# Nanobody variants against a DUF4406 domain-containing protein

Target, from Treponema pectinovorum: MKIYIAGKISGNPCYKDDFNLAEKELTALGHSVMNPAWLKDGREFSWKDYMTASRGMQEVCDAVFFIEGWQTSKGAQKEFVFAVESEQKIFFNIHEVPQCTPNEKTAG

Starting nanobody, numbered sequentially along the chain: EVQLVESGGGLVQAGGSLRLSCAASGFTLSKRGMYWYRQAPGKEREWVAAILRDGTTFYADSVKGRFTISRDNSKNTVYLQMNSLKPEDTAVYYCNVVRLLRGGDLRFYWGQGTQVTVSS

Computed backbone of the complex, before any changes:
């Protein structure tokens, strides 16, 4: 599957570690990942600018993986609503995520 | 026209209970997620609970175990049962539905809100 990673960024100084760990685990299960932690900080960019950019990353995915603690993040709350309304699959624990083997993956 | 009307708010003592109702018109709730938010004075509006199309429910950590969201599709109505209320639950409570627009934008629809006041 194509999986977007969601979680608390603002007020979490270790967020890159959390997001990059989730990416590593999902990739190990054979999934393709969209990780908003790839986006570099820029002083001219607002929170809204990052939400707009990450919306495109989420929109192209089949599923969203929510890192623990996401419920206190306004950004992650909006991503939750989008996932619900667009009928994306929602995962909260790595144990919920199925194995994606090369034999089951659809090639282009 | 989408319309949302909240009711059931009021003044209650700490430890008490209230049941909020939200009647919707202008679209079919059985095809959508339904959400409750709240806004305390001087604070930003915060998410409280969600009920998905399939009946799955989610809660903010601050209300989990105390609040229950439910709906009656025949009445196009969503409910929030609030138990073990605390003074920190004092807020205007809003129900919310969302329409997914072309291009992936979300349009949020809000009611007027209902005041909940919890005294110690």

All structures, and all gains, losses or ties in binding, are computed rather than measured.

## L100Y, G103L, L106I

Q: How do these CDR3 substitutions compare with the starting design, the first baseline?

A: Predicted binding is far weaker, with no reliable docking. In the baseline, Leu100 and Leu106 cover a target helix around Phe82, while Gly103 grazes target Glu59. Bulkier or differently branched side chains may fit poorly, but their effects cannot be separated.

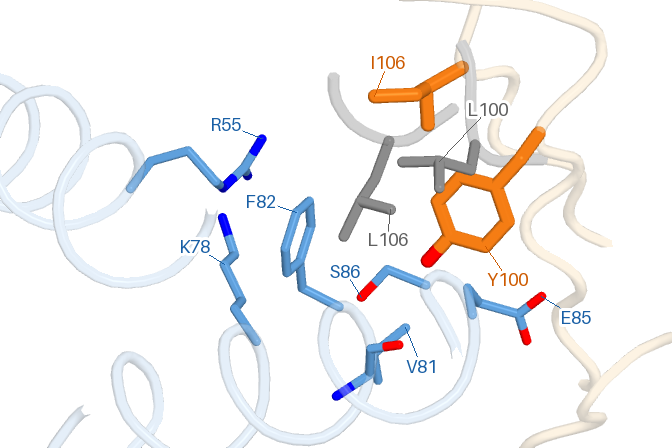
L106I and L100Y on the baseline pose near target Val81, Phe82 and Glu85, with old side chains gray, new ones orange and target residues blue. Throughout, dashed lines are the polar contacts of just the one model drawn; only those that persist from model to model count as bonds in the text.

## V98D

Q: What happens with aspartate at this CDR3 position?

A: The variant scores far below the baseline. Val98 rests against target Val81 and Glu85, whereas the aspartate variant has no dependable placement. A negative charge probably suits neither the hydrophobic valine nor the acidic glutamate.

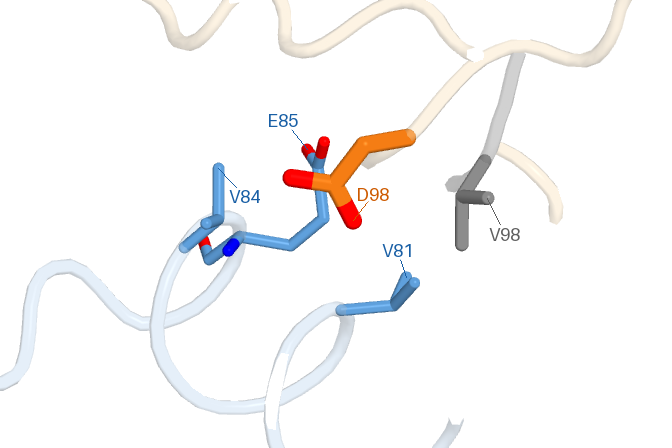
V98D on the baseline pose, beside target Val81, Val84 and Glu85.

## F58I, V98K, L100Y

Q: How does this combination across CDR2 and CDR3 fare?

A: It is strongly disfavored by the calculation, and the binding mode becomes uncertain. Baseline Phe58 lies against target Phe80 and Phe92, so all the substitutions alter contact residues. Lys98 could in principle pair with target Glu85, but no benefit shows in this company.

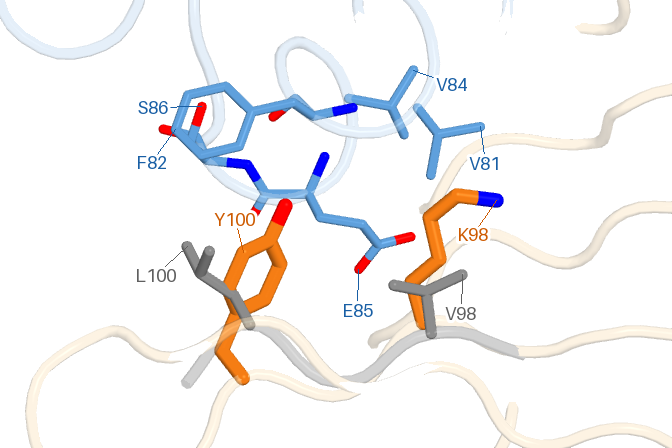
L100Y and V98K on the baseline pose, near target Val81, Phe82 and Glu85.

## R53G, F58D, D105E

Q: What follows from these CDR2 and CDR3 substitutions?

A: The variant is predicted to bind much worse and lacks a credible pose. Baseline Arg53 brushes target Glu87, and Asp105 forms a salt bridge with target Arg55. Replacing Phe58 with a charge beside the target's aromatic rings is a plausible, unisolated cause.

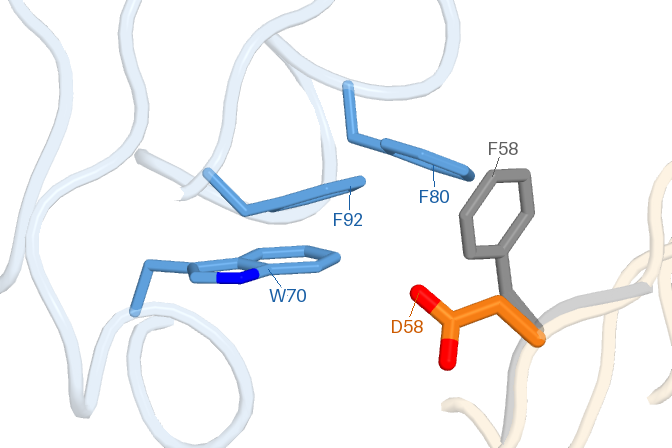
F58D on the baseline pose, with target Trp70, Phe80 and Phe92.

## G33S

Q: What does serine do at this CDR1 position?

A: Predicted binding is stronger, and G33S joins the baseline. Gly33 only skims target Glu85, while Ser33 lightly touches Val84 too. A small side chain may fill spare room, though such faint contacts explain little.

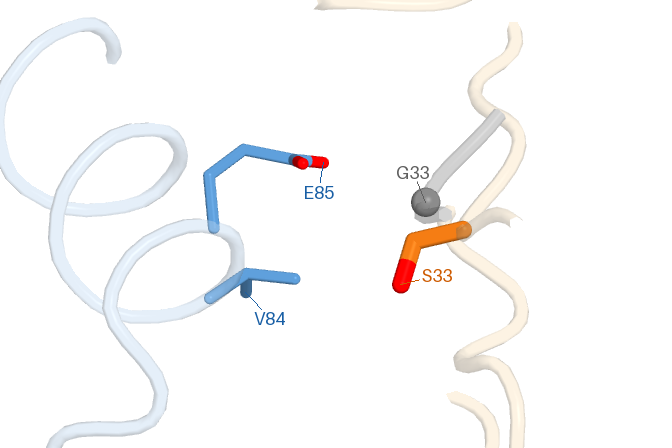
G33S beside target Val84 and Glu85.

## S33E, F58Y, L106V

Q: How does a substitution in each CDR affect the prediction?

A: The variant falls far below the baseline, with no trustworthy docking. Glu33 would bring like charge toward target Glu85, Tyr58 adds a hydroxyl near target Phe80 and Phe92, and Val106 shortens a contact with the helix. Any could contribute.

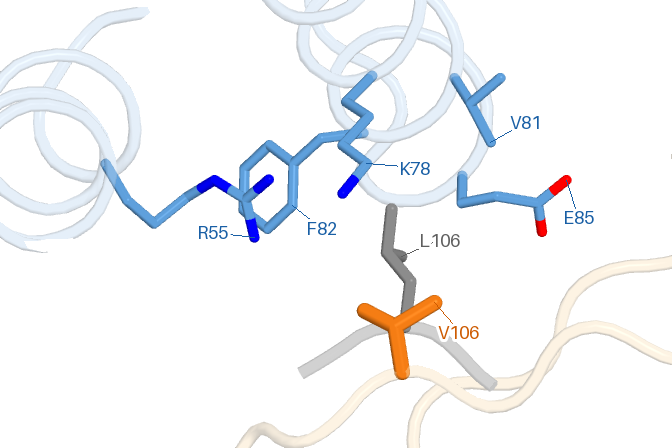
L106V on the baseline pose, near target Val81, Phe82 and Glu85.

## Y35G, F58Y, V98I

Q: What results from these substitutions at contact positions?

A: The calculation strongly disfavors them and cannot settle on a pose. Baseline Tyr35, in CDR1, lies against target Val81 and Val84 and hydrogen-bonds to Glu85. Glycine can do neither, which may matter more than the conservative substitutions alongside it.

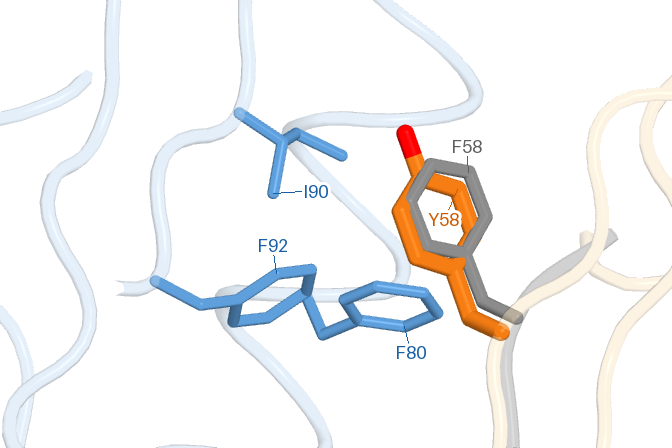
F58Y with target Phe80, Ile90 and Phe92.

## T28L, G104K, F108Y

Q: How does this CDR1 and CDR3 variant perform?

A: It is predicted to bind better and becomes the baseline. Gly104's backbone hydrogen bond to target Arg55 gives way to Lys104, which reaches target Phe82 and hydrogen-bonds to the backbone of Glu59. Binder position 28 stays off the interface, and Tyr108 touches target Val81 more lightly than Phe108 did. Binder Asp61 gains target Thr72, while Leu100 loses Phe82. Lysine's reach may help, but it is not tested alone.

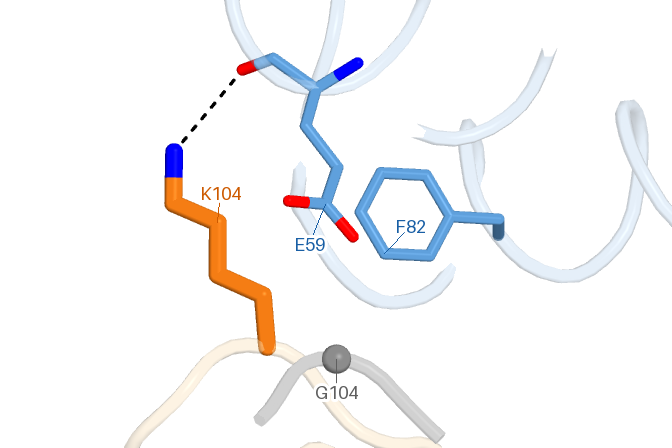
G104K beside target Glu59 and Phe82.

## S33G, Y35E, L106Y

Q: What happens when position 33 reverts alongside these substitutions?

A: Predicted binding is much weaker, and the placement is unreliable. The variant gives up the favored serine and enlarges Leu106, which contacts target Phe82 and Glu85. Glu35 also replaces a hydrogen-bond donor to target Glu85 with a potentially repulsive charge.

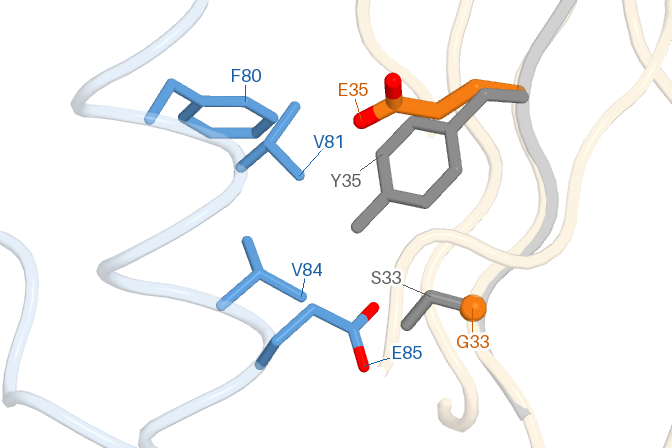
Y35E and S33G on the baseline pose, near target Val81, Val84 and Glu85.

## F58A

Q: What does alanine do at this CDR2 position?

A: The variant scores below the baseline. Phe58's contacts with target Phe80 and Phe92 disappear, and Ala58 makes no lasting replacement, although binder Ala50 now meets Phe80. A methyl group seems too short to cover this aromatic patch.

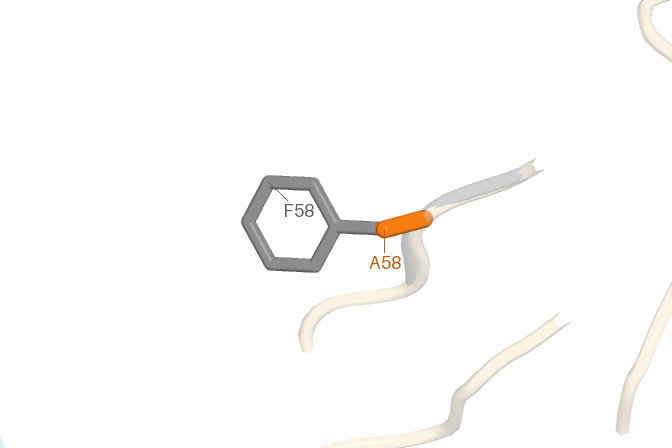
F58A with the old binder laid onto the new pose and no target residue close enough to draw.

## Y35S, R53N, Y59V

Q: How do these CDR1 and CDR2 substitutions fare?

A: They are heavily disfavored by the calculation, leaving no convincing complex. Ser35 keeps a hydroxyl but lacks tyrosine's reach. Asn53 cannot keep the salt bridge Arg53 now makes with target Glu87, while baseline Tyr59 only grazes target Gln71. The first two substitutions look the likelier causes.

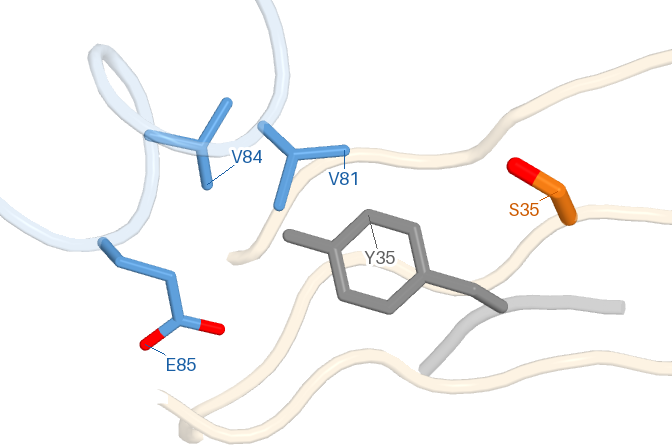
Y35S near target Val81, Val84 and Glu85.

## L52Y, R53N, V98E

Q: What is the effect of this CDR2 and CDR3 combination?

A: The variant is predicted to bind far worse, without a dependable pose. Tyr52 may crowd target Val84, where Leu52 rests, and Asn53 removes the charge that pairs with target Glu87. Glu98, like Asp98, would place an acid beside target Glu85.

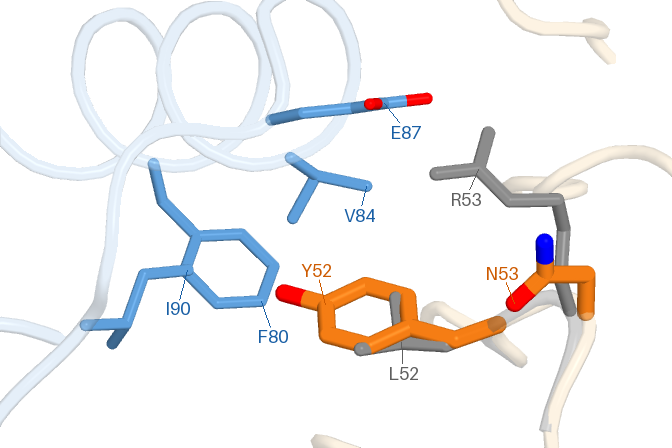
L52Y and R53N on the baseline pose, near target Val84 and Glu87.

## Y35I, L52F, L100Q

Q: What comes of these substitutions along the target helix?

A: Predicted binding is far weaker, and docking is uncertain. Ile35 cannot hydrogen-bond to target Glu85, Phe52 adds bulk by target Val84, and Gln100 makes the contact with target Ser86 polar. Their individual costs are unknown.

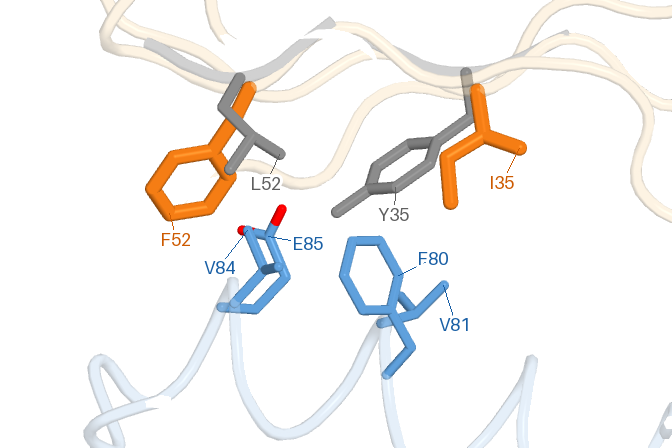
L52F and Y35I on the baseline pose, with target Val81, Val84 and Glu85.

## F58L, L106G, R107E

Q: How does this CDR2 and CDR3 variant compare?

A: It scores above the baseline and replaces it. Leu58 keeps the contacts with target Phe80 and Phe92, Gly106 gives up those with Phe82 and Glu85, and binder position 107 stays off the interface.

The pose shifts: binder Tyr35 gains target Phe80 and Val84, and framework Tyr37 gains Gln77. Binder Trp47, Asp61 and Val98 lose target Gln77, Thr72 and Glu85, respectively. The new seating may explain the gain, which belongs to the combination.

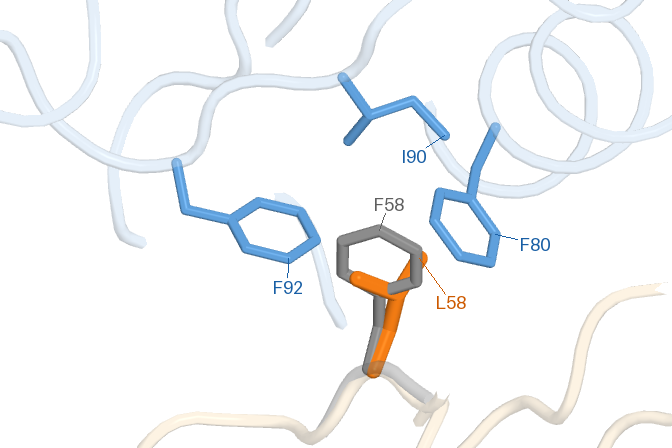
F58L near target Phe80, Ile90 and Phe92, with the old binder laid onto the new pose.

## Y35T, L58F, D105E

Q: What happens when Phe58 returns with these partners?

A: The calculation strongly disfavors the variant and finds no reliable pose. Phenylalanine served in earlier baselines, and Asp105 now only brushes target Arg55 and Lys78. Suspicion therefore falls on Thr35, probably too short to reproduce tyrosine's contacts.

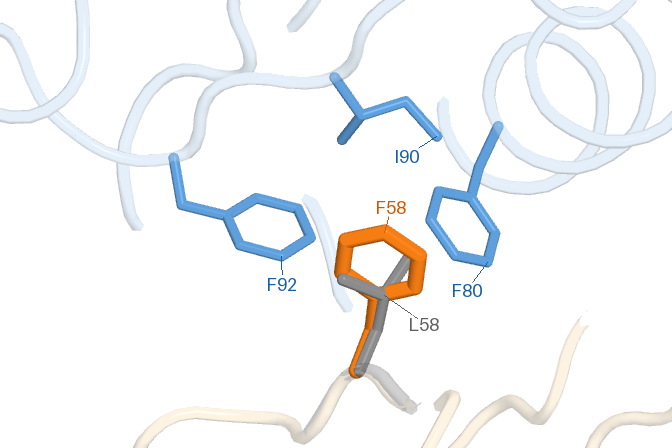
L58F on the baseline pose, beside target Phe80, Ile90 and Phe92.

## L28P, D105Y, Y108K

Q: How do these CDR1 and CDR3 substitutions perform?

A: The variant scores far below the baseline, with no credible placement. Lys108 replaces a ring resting on target Val81, and Tyr105 removes an acid near target Arg55 and Lys78. Leu28 makes no steady contact, though proline could reshape CDR1.

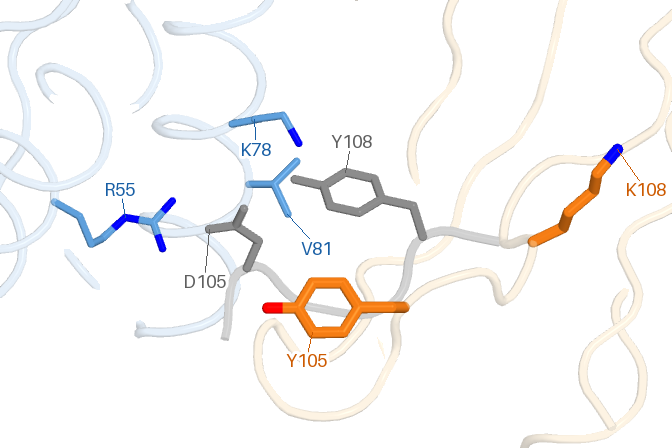
D105Y and Y108K on the baseline pose, near target Arg55, Lys78 and Val81.

## Y35L

Q: What does leucine do at this CDR1 position?

A: Predicted binding is much weaker, and the pose becomes uncertain. Tyr35 covers target Phe80, Val81 and Val84 while hydrogen-bonding to Glu85. Leucine offers neither ring nor hydroxyl, so hydrophobicity alone appears insufficient.

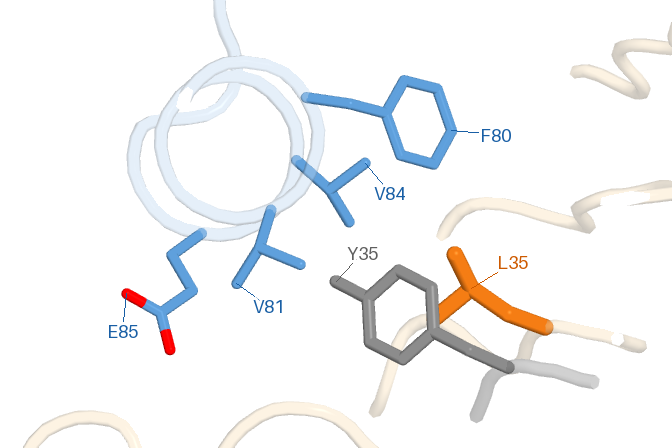
Y35L with target Phe80, Val81, Val84 and Glu85.

## What the predictions favor

The best design carries T28L, G33S, F58L, G104K, L106G, R107E and F108Y. It is predicted to bind far better than the start, with a confidently modelled interface.

Final sequence: EVQLVESGGGLVQAGGSLRLSCAASGFLLSKRSMYWYRQAPGKEREWVAAILRDGTTLYADSVKGRFTISRDNSKNTVYLQMNSLKPEDTAVYYCNVVRLLRGKDGEYYWGQGTQVTVSS

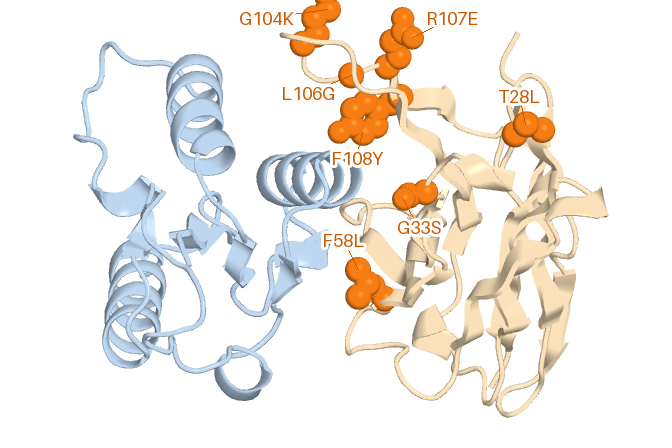
The final complex, with the target pale blue, the binder pale orange and side chains that differ from the start as orange spheres.

The predictions favor hydrophobic cover for the target's helical Phe80, Val81 and Val84, with polar partners for the neighboring acids. Binder Tyr35 supplies both, and every variant replacing it scores far lower. Ala50, Leu52, Val98, Leu100 and Tyr108 line the same helix, while Arg53 forms salt bridges with target Glu85 and Glu87.

Target Phe80 and Phe92 suit a sizable hydrophobe at binder position 58, either leucine or phenylalanine, alongside Trp47. The framework contributes further: Trp47 hydrogen-bonds to target Gln71 through the backbone, Tyr37 and Arg45 engage target Gln77, and Glu44 pairs with target Lys8. Small Ser33 is favored over glycine, whereas Lys104's earlier contacts do not persist in the final pose.

The calculations argue against replacing Tyr35, trimming position 58 to alanine, or putting an acid at position 98 near target Glu85. Extra bulk at binder positions 52 and 100 is also suspect, though tested only in combinations.